The binder covered a surface of the DUF6924 domain-containing protein from Cellulomonas gelida that was made of a short helical stretch, the loop following it, and a neighbouring patch of loop and strand. Nonpolar side chains lay there alongside amides and acidic groups. The binder was a 66-residue miniprotein that approached this surface with two helices, a strand and their connecting loops.

Target sequence: MSGRGGDGGCARRGPLVTGCAGSADPQSSQNRTAPTGGHSRPLRLPESDGMSTLLVRTDYSDDSAWQAAVDAVTAVHDSADDESFGALMQVVEAPELDGLTPEDLALLPRAGYLSLLAVADARTMIDHTIVFVDLSEHNEQVGRTFRAVPREVEPITVNLALANMDFFDFADAADPDGVFRGFAAPEPEA

Starting binder sequence: MSKSQYKLAMLRALLRSFEKNPIPNRIRPYYDDEGFLIMEYSENGESMTDEQKELVREILEEANSQ

Folding the sequences together gives this model.
Amino acid sequence: MSGRGGDGGCARRGPLVTGCAGSADPQSSQNRTAPTGGHSRPLRLPESDGMSTLLVRTDYSDDSAWQAAVDAVTAVHDSADDESFGALMQVVEAPELDGLTPEDLALLPRAGYLSLLAVADARTMIDHTIVFVDLSEHNEQVGRTFRAVPREVEPITVNLALANMDFFDFADAADPDGVFRGFAAPEPEA
Amino acid sequence: MSKSQYKLAMLRALLRSFEKNPIPNRIRPYYDDEGFLIMEYSENGESMTDEQKELVREILEEANSQ
Repeated sequence: MSGRGGDGGCARRGPLVTGCAGSADPQSSQNRTAPTGGHSRPLRLPESDGMSTLLVRTDYSDDSAWQAAVDAVTAVHDSADDESFGALMQVVEAPELDGLTPEDLALLPRAGYLSLLAVADARTMIDHTIVFVDLSEHNEQVGRTFRAVPREVEPITVNLALANMDFFDFADAADPDGVFRGFAAPEPEA
Repeated sequence: MSKSQYKLAMLRALLRSFEKNPIPNRIRPYYDDEGFLIMEYSENGESMTDEQKELVREILEEANSQ
């Protein structure tokens, strides 16, 4: 069993062809993958490499702002520096993604099973917050979302990838403005 | 970065998350008396996919190798 349960189009067990090769510019912990819509094929989301989370760019108005956001998300945020590496992201860019909403993205064909998507949208270009989209088929809603500050992206992706926590644990803990900034600090003694 | 280094980075991120997380974790990493990393599943870990369990196993193997 490959662990890719659910009714995705890639339920077969054989060797899976991962998405397009190639980060164009791996200046940080990020990897870049073009969608697998080459030649005349329709746009589709690439398969994850198993450790990285897809980070889909949906705002193309300012490449410098985009790069700053990626740097913020993939930076090492912990002061205990050693061998920490920021969030492992697989960047997905294509002109056809410009302006798509999380709902649009959730409906795109997929090259493989995906349970999670990270999205950098127009707001990301300003405040570096990332939208997480629940692609799990256990949900009754079309792709639940929450936003997260850059420093929380790594722990979110790791805890979800290892099934240590569920998407709703983070979504339910987001602040009233919809942004997850961390779990509440332990209550101090009186 | 090697695949090995990425797995150890995931472990470190998990441990940092555990320190900050007030919500019960399904996986409870700790070191035994001999210094070997143990990952215990809570009863909720039964919902993990085989791929998720395999990733955890690979992290354990990496952390405890030589």

All structures and binding outcomes described here came from computation, and none was measured in an experiment. Each design was made by mutating the best binder so far, called the template, and was compared with it.

The first design changed arginine 12 to lysine and asparagine 21 to aspartate, and it was predicted to bind about as tightly as the template. Arg12, in the binder's first helix, had formed a salt bridge with the target's Glu83, whereas lysine only grazed that residue. In the loop after the helix, aspartate rested against the target's Phe183 as asparagine had. The salt bridge thus appeared dispensable, although the second mutation and a shift in the binder's pose blurred the comparison. Neither mutation was kept.

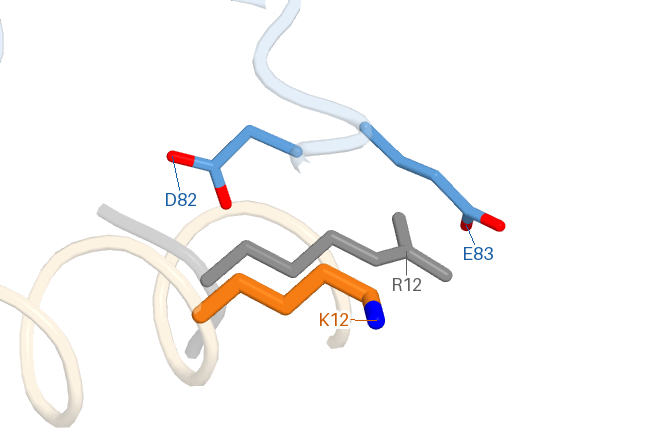
Arginine 12 to lysine near the target's Asp82 and Glu83, with the old side chain in gray, the new one in orange and target residues in blue. These views use one predicted model apiece and draw its polar contacts as dashes; the text counts only contacts that most of the models share.

Mutating serine 17 to alanine gave a design predicted to bind much more weakly. The serine, in the first helix, had made a hydrogen bond to the target's Asn159, and without it no reliable placement of the binder emerged. Alanine differs from serine only in lacking the hydroxyl, so this small polar group probably helped fix the helix in position. Serine was retained.

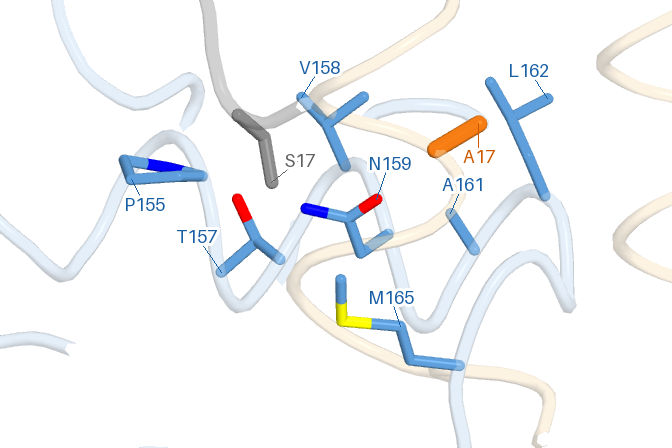
Serine 17 to alanine, overlaid on the template's pose, with the target's Pro155, Val158, Asn159 and Leu162 among the residues drawn.

With leucine 14 changed to alanine, the binder was predicted to bind more weakly. Leu14 had reached from the first helix to lie against the target's Leu162 and Asn164. The alanine design could not be positioned with confidence, but a lone methyl group would be expected to leave a gap where leucine had buried nonpolar surface. The template stayed as it was.

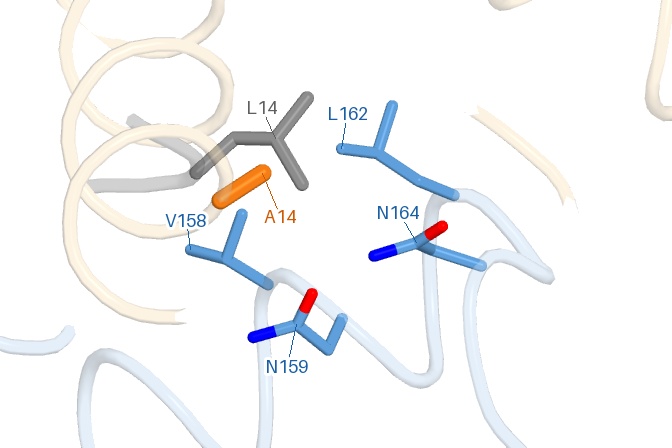
Leucine 14 to alanine beside the target's Val158, Asn159, Leu162 and Asn164.

Much weaker binding was predicted when arginine 26 was mutated to asparagine. This loop residue had hydrogen-bonded through its backbone to the target's Asn164, lain against that residue, and formed a salt bridge with the target's Asp166. The mutant's position on the target was uncertain. Asparagine could in principle make the same backbone bonds, which pointed to the lost length or charge of the side chain as the cause. The mutation was dropped.

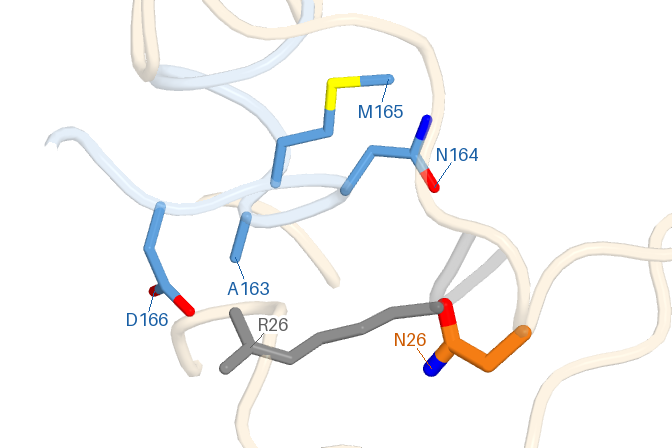
Arginine 26 to asparagine, overlaid on the template's pose, beside the target's Ala163, Asn164, Met165 and Asp166.

The next design changed arginine 26 to methionine and was also predicted to bind far more weakly, so it too was discarded. Again the complex had no dependable geometry. Methionine restores much of arginine's length and flexibility, but it cannot pair with the target's Asp166. Together, the two substitutions suggested that this position needed a positive charge able to reach the acidic group.

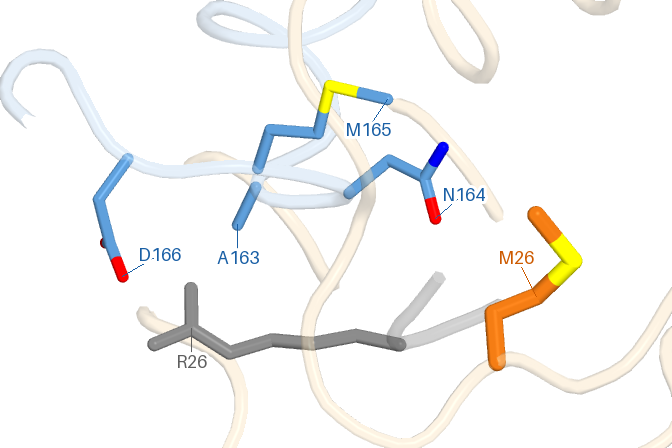
Arginine 26 to methionine, overlaid on the template's pose, beside the target's Ala163, Asn164, Met165 and Asp166.

Changing methionine 48 to glutamine produced a design predicted to bind more tightly. The residue sat in the loop before the binder's second helix, and both side chains lay against the target's Ala163, so the contact itself did not explain the gain. The pose shifted, however, and a polar amide may have suited a site near the target's backbone better than a nonpolar thioether did. This design became the template.

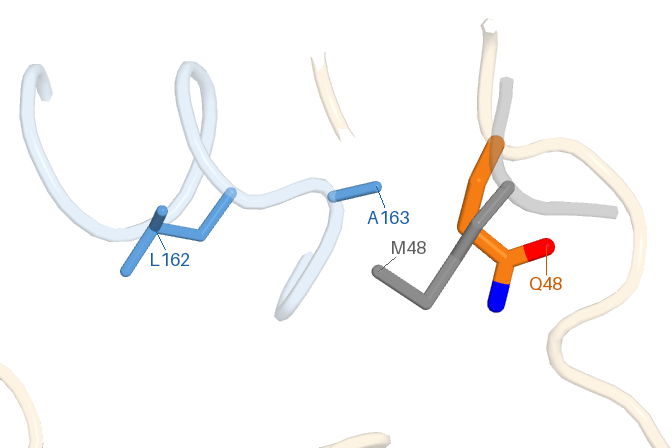
Methionine 48 to glutamine next to the target's Leu162 and Ala163.

When proline 24 was mutated to leucine, the design was predicted to bind much more weakly. In the new template Pro24 touched the target's Met165, while the mutant yielded no trustworthy arrangement of the two chains. Leucine is also nonpolar, but it lacks the ring that restrains the backbone. Proline may therefore have shaped the loop that presented the binder's Asn25 and Arg26 to the target, and it was kept.

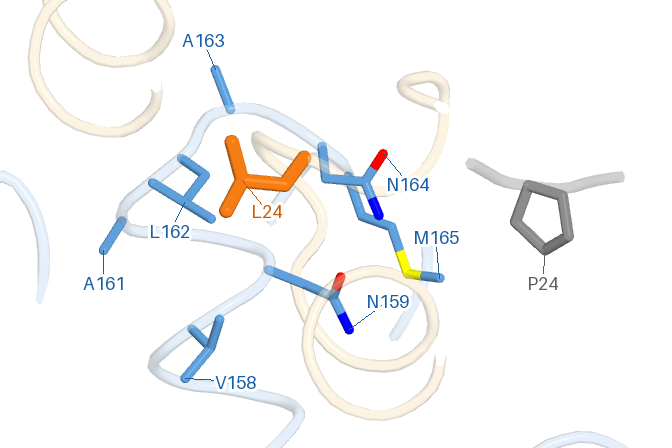
Proline 24 to leucine, overlaid on the template's pose, with the target's Ala163, Asn164 and Met165 among the residues drawn.

A design combining tyrosine 6 to isoleucine with glutamine 52 to methionine was predicted to bind far more weakly. Tyr6, early in the first helix, had lain against the target's Met51 and Leu88. Gln52, in the second helix, had touched the target's Ala163 and hydrogen-bonded to the backbone of its Leu160. The double mutant lacked both the broad aromatic ring and the amide, and its binding mode was unresolved. Either loss could have been responsible, and neither mutation was carried forward.

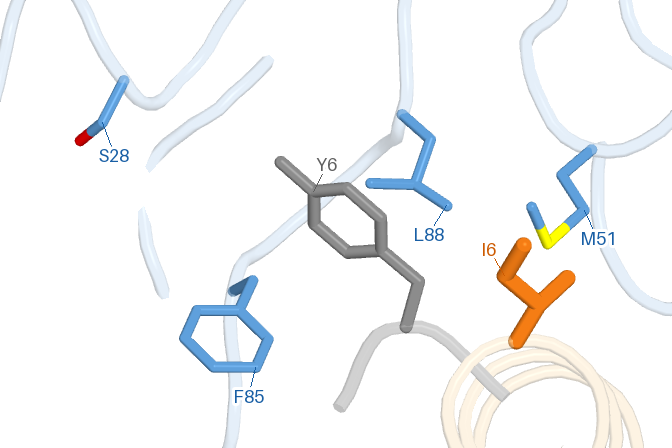
Tyrosine 6 to isoleucine, overlaid on the template's pose, near the target's Ser28, Met51, Phe85 and Leu88.

For isoleucine 27 to serine, the prediction was much weaker binding. Ile27, in the binder's first strand, had nestled against the target's Leu162 and Asn164 and made a backbone hydrogen bond to the latter. No convincing pose was found with serine. A small polar residue would probably leave the target's leucine poorly covered, and it might also hold the strand less firmly than a beta-branched one. Isoleucine remained.

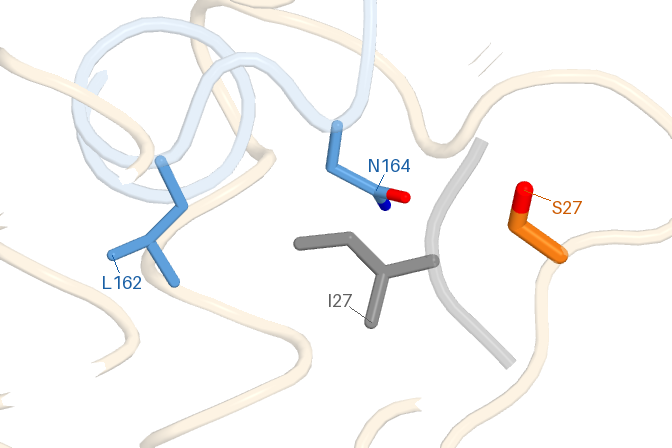
Isoleucine 27 to serine, overlaid on the template's pose, beside the target's Leu162 and Asn164.

The design that changed alanine 13 to valine and phenylalanine 36 to asparagine was predicted to bind more tightly. Ala13, in the first helix, had touched the target's Glu154 and Val158. Valine kept these contacts and also reached the target's Pro155, as though its extra methyl groups filled spare room between the helices. Position 36, in the second strand, had no consistent contact with the target before or after. Valine offered the more visible explanation, but the mutations were not tested separately, and both entered the template.

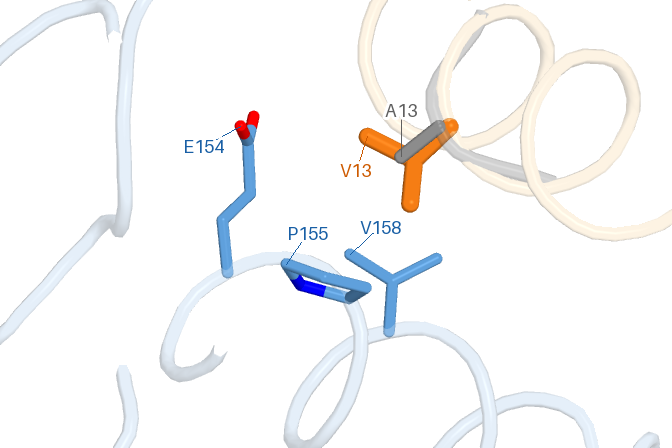
Alanine 13 to valine against the target's Glu154, Pro155 and Val158.

Mutation of methionine 10 to asparagine led to a prediction of far weaker binding. In the template, Met10 extended from the first helix onto the target's Val158 and Leu162, but the mutant could not be reliably placed. Those nonpolar side chains offer an amide no hydrogen-bonding partner, so asparagine was probably both too short and too polar. It was not adopted.

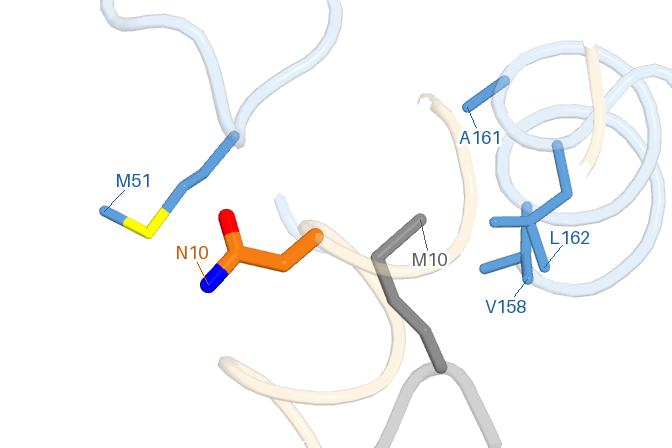
Methionine 10 to asparagine, overlaid on the template's pose, near the target's Met51, Val158, Ala161 and Leu162.

The design with isoleucine 59 mutated to tryptophan was predicted to bind much more weakly. Ile59, in the second helix, had been one of the nonpolar residues gathered around the target's Leu162. With tryptophan the pose became uncertain, plausibly because the large, rigid indole could not fit without displacing its neighbours. The template was unchanged.

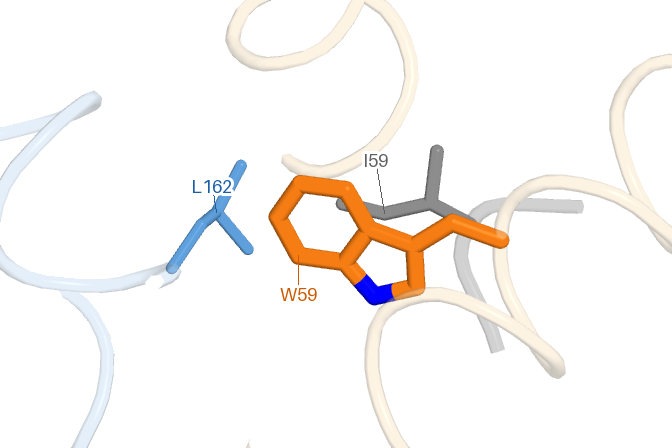
Isoleucine 59 to tryptophan beside the target's Leu162.

Glutamate 46 to leucine left the predicted binding essentially unchanged. Neither side chain at this loop position made lasting contact with the target, which probably explained why so large a chemical change was tolerated. Elsewhere, the binder's Gln52 gained a hydrogen bond to the backbone of the target's Ala161, without evident benefit. Glutamate was retained.

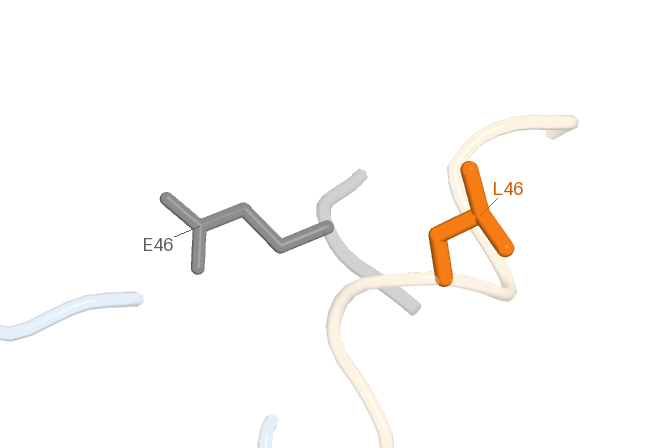
Glutamate 46 to leucine, with the template laid onto the new pose and no target residue close enough to be drawn.

After glutamine 52 was changed to tryptophan, the binder was predicted to bind far more weakly. Glutamine had lain against the target's Ala163, whereas tryptophan hydrogen-bonded to the backbone of the target's Leu162. The binder's Gln48 lost the bond it had made to that same backbone in the template. The binder's Arg26 gained a hydrogen bond to the backbone of Ala163 but lost a salt bridge it had acquired with the target's Asp169. The bulky ring seemed to have disturbed a polar network at a cost the new bonds did not repay, and the mutation was set aside.

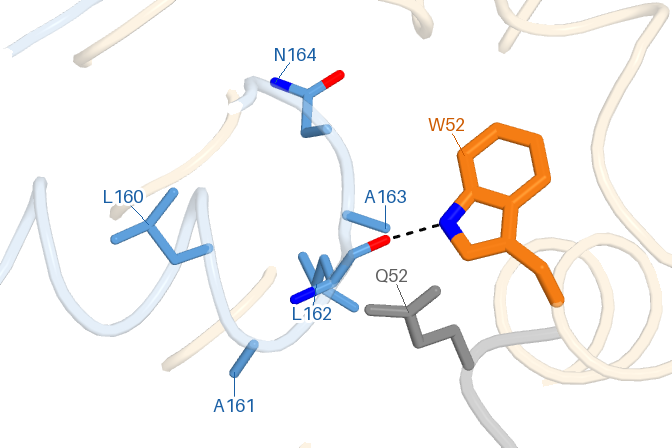
Glutamine 52 to tryptophan beside the target's Leu160, Ala161, Leu162, Ala163 and Asn164.

Pairing lysine 3 to arginine with isoleucine 59 to threonine gave a design predicted to bind more weakly. Lys3, in the first helix, had rested on the target's Met51, while arginine only brushed that residue and the target's Gly50. Threonine made no sustained contact where isoleucine had met the target's Leu162. The binder's Tyr41 gained a hydrogen bond to the backbone of Leu162 and a contact with the target's Ala163, but Gln48 lost its bond to that backbone, and the binder's Ala9 left the target's Phe85. A hydroxyl among nonpolar neighbours may have been unfavorable, although the arginine could equally have been at fault. Neither mutation was kept.

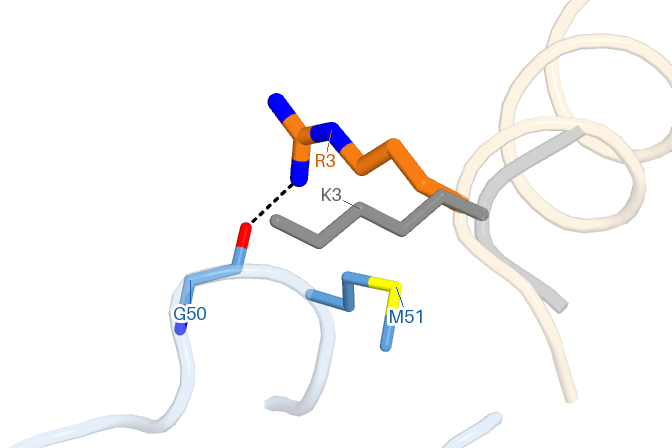
Lysine 3 to arginine near the target's Gly50 and Met51.

Changing isoleucine 59 to valine yielded a design predicted to bind more tightly, and it became the template. Valine, one carbon smaller, only skimmed the target's Leu162, so closer contact at this position did not account for the gain. The binder's Tyr41 took over from Gln48 in hydrogen-bonding to the backbone of Leu162. The binder's Ile23 settled against the target's Met165 and Phe183, while Asn21 left Phe183. The threonine design had shown the same exchange of hydrogen bonds, so that alone was an unlikely explanation. A side chain that was smaller yet still nonpolar may have let the whole binder seat itself better, a reading consistent with the tryptophan and threonine results.

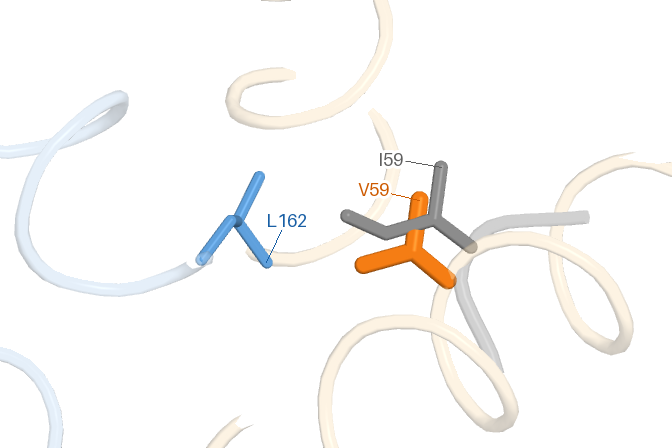
Isoleucine 59 to valine beside the target's Leu162.

This design was the best overall. It carried alanine 13 to valine, phenylalanine 36 to asparagine, methionine 48 to glutamine and isoleucine 59 to valine. It was predicted to bind much more tightly than the starting binder, with a confidently modelled interface.

Final binder sequence: MSKSQYKLAMLRVLLRSFEKNPIPNRIRPYYDDEGNLIMEYSENGESQTDEQKELVREVLEEANSQ

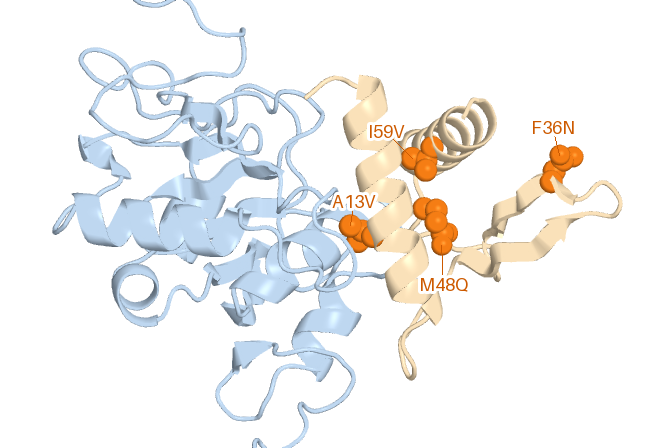
The final complex, with the target in pale blue, the binder in pale orange and the side chains that differ from the start as orange spheres.

The predictions favored a binder that covered the target's Val158 and Leu162 and the adjoining surface with well-fitted nonpolar side chains: methionine at binder position 10, leucine at 14 and isoleucine at 27, supported by Leu55 and Val56. Valine was preferred at 59, and valine at 13 and tyrosine at 6 belonged to the favored pattern, though those two were changed only alongside other mutations.

Around this nonpolar centre, the models favored precise polar partners. These were a hydroxyl at binder position 17 for the target's Asn159, and a loop containing Pro24 that brought binder residues 25 to 27 against the target's Asn164, with arginine at 26 reaching the target's Asp166 and Asp169. Glutamine was favored at 48 and 52, beside the target's Ala163. The changes predicted to weaken binding, and so to be avoided, were small or polar residues at 10, 14 and 27, loss of the hydroxyl at 17, the proline at 24 or the charge at 26, and tryptophan at 52 or 59.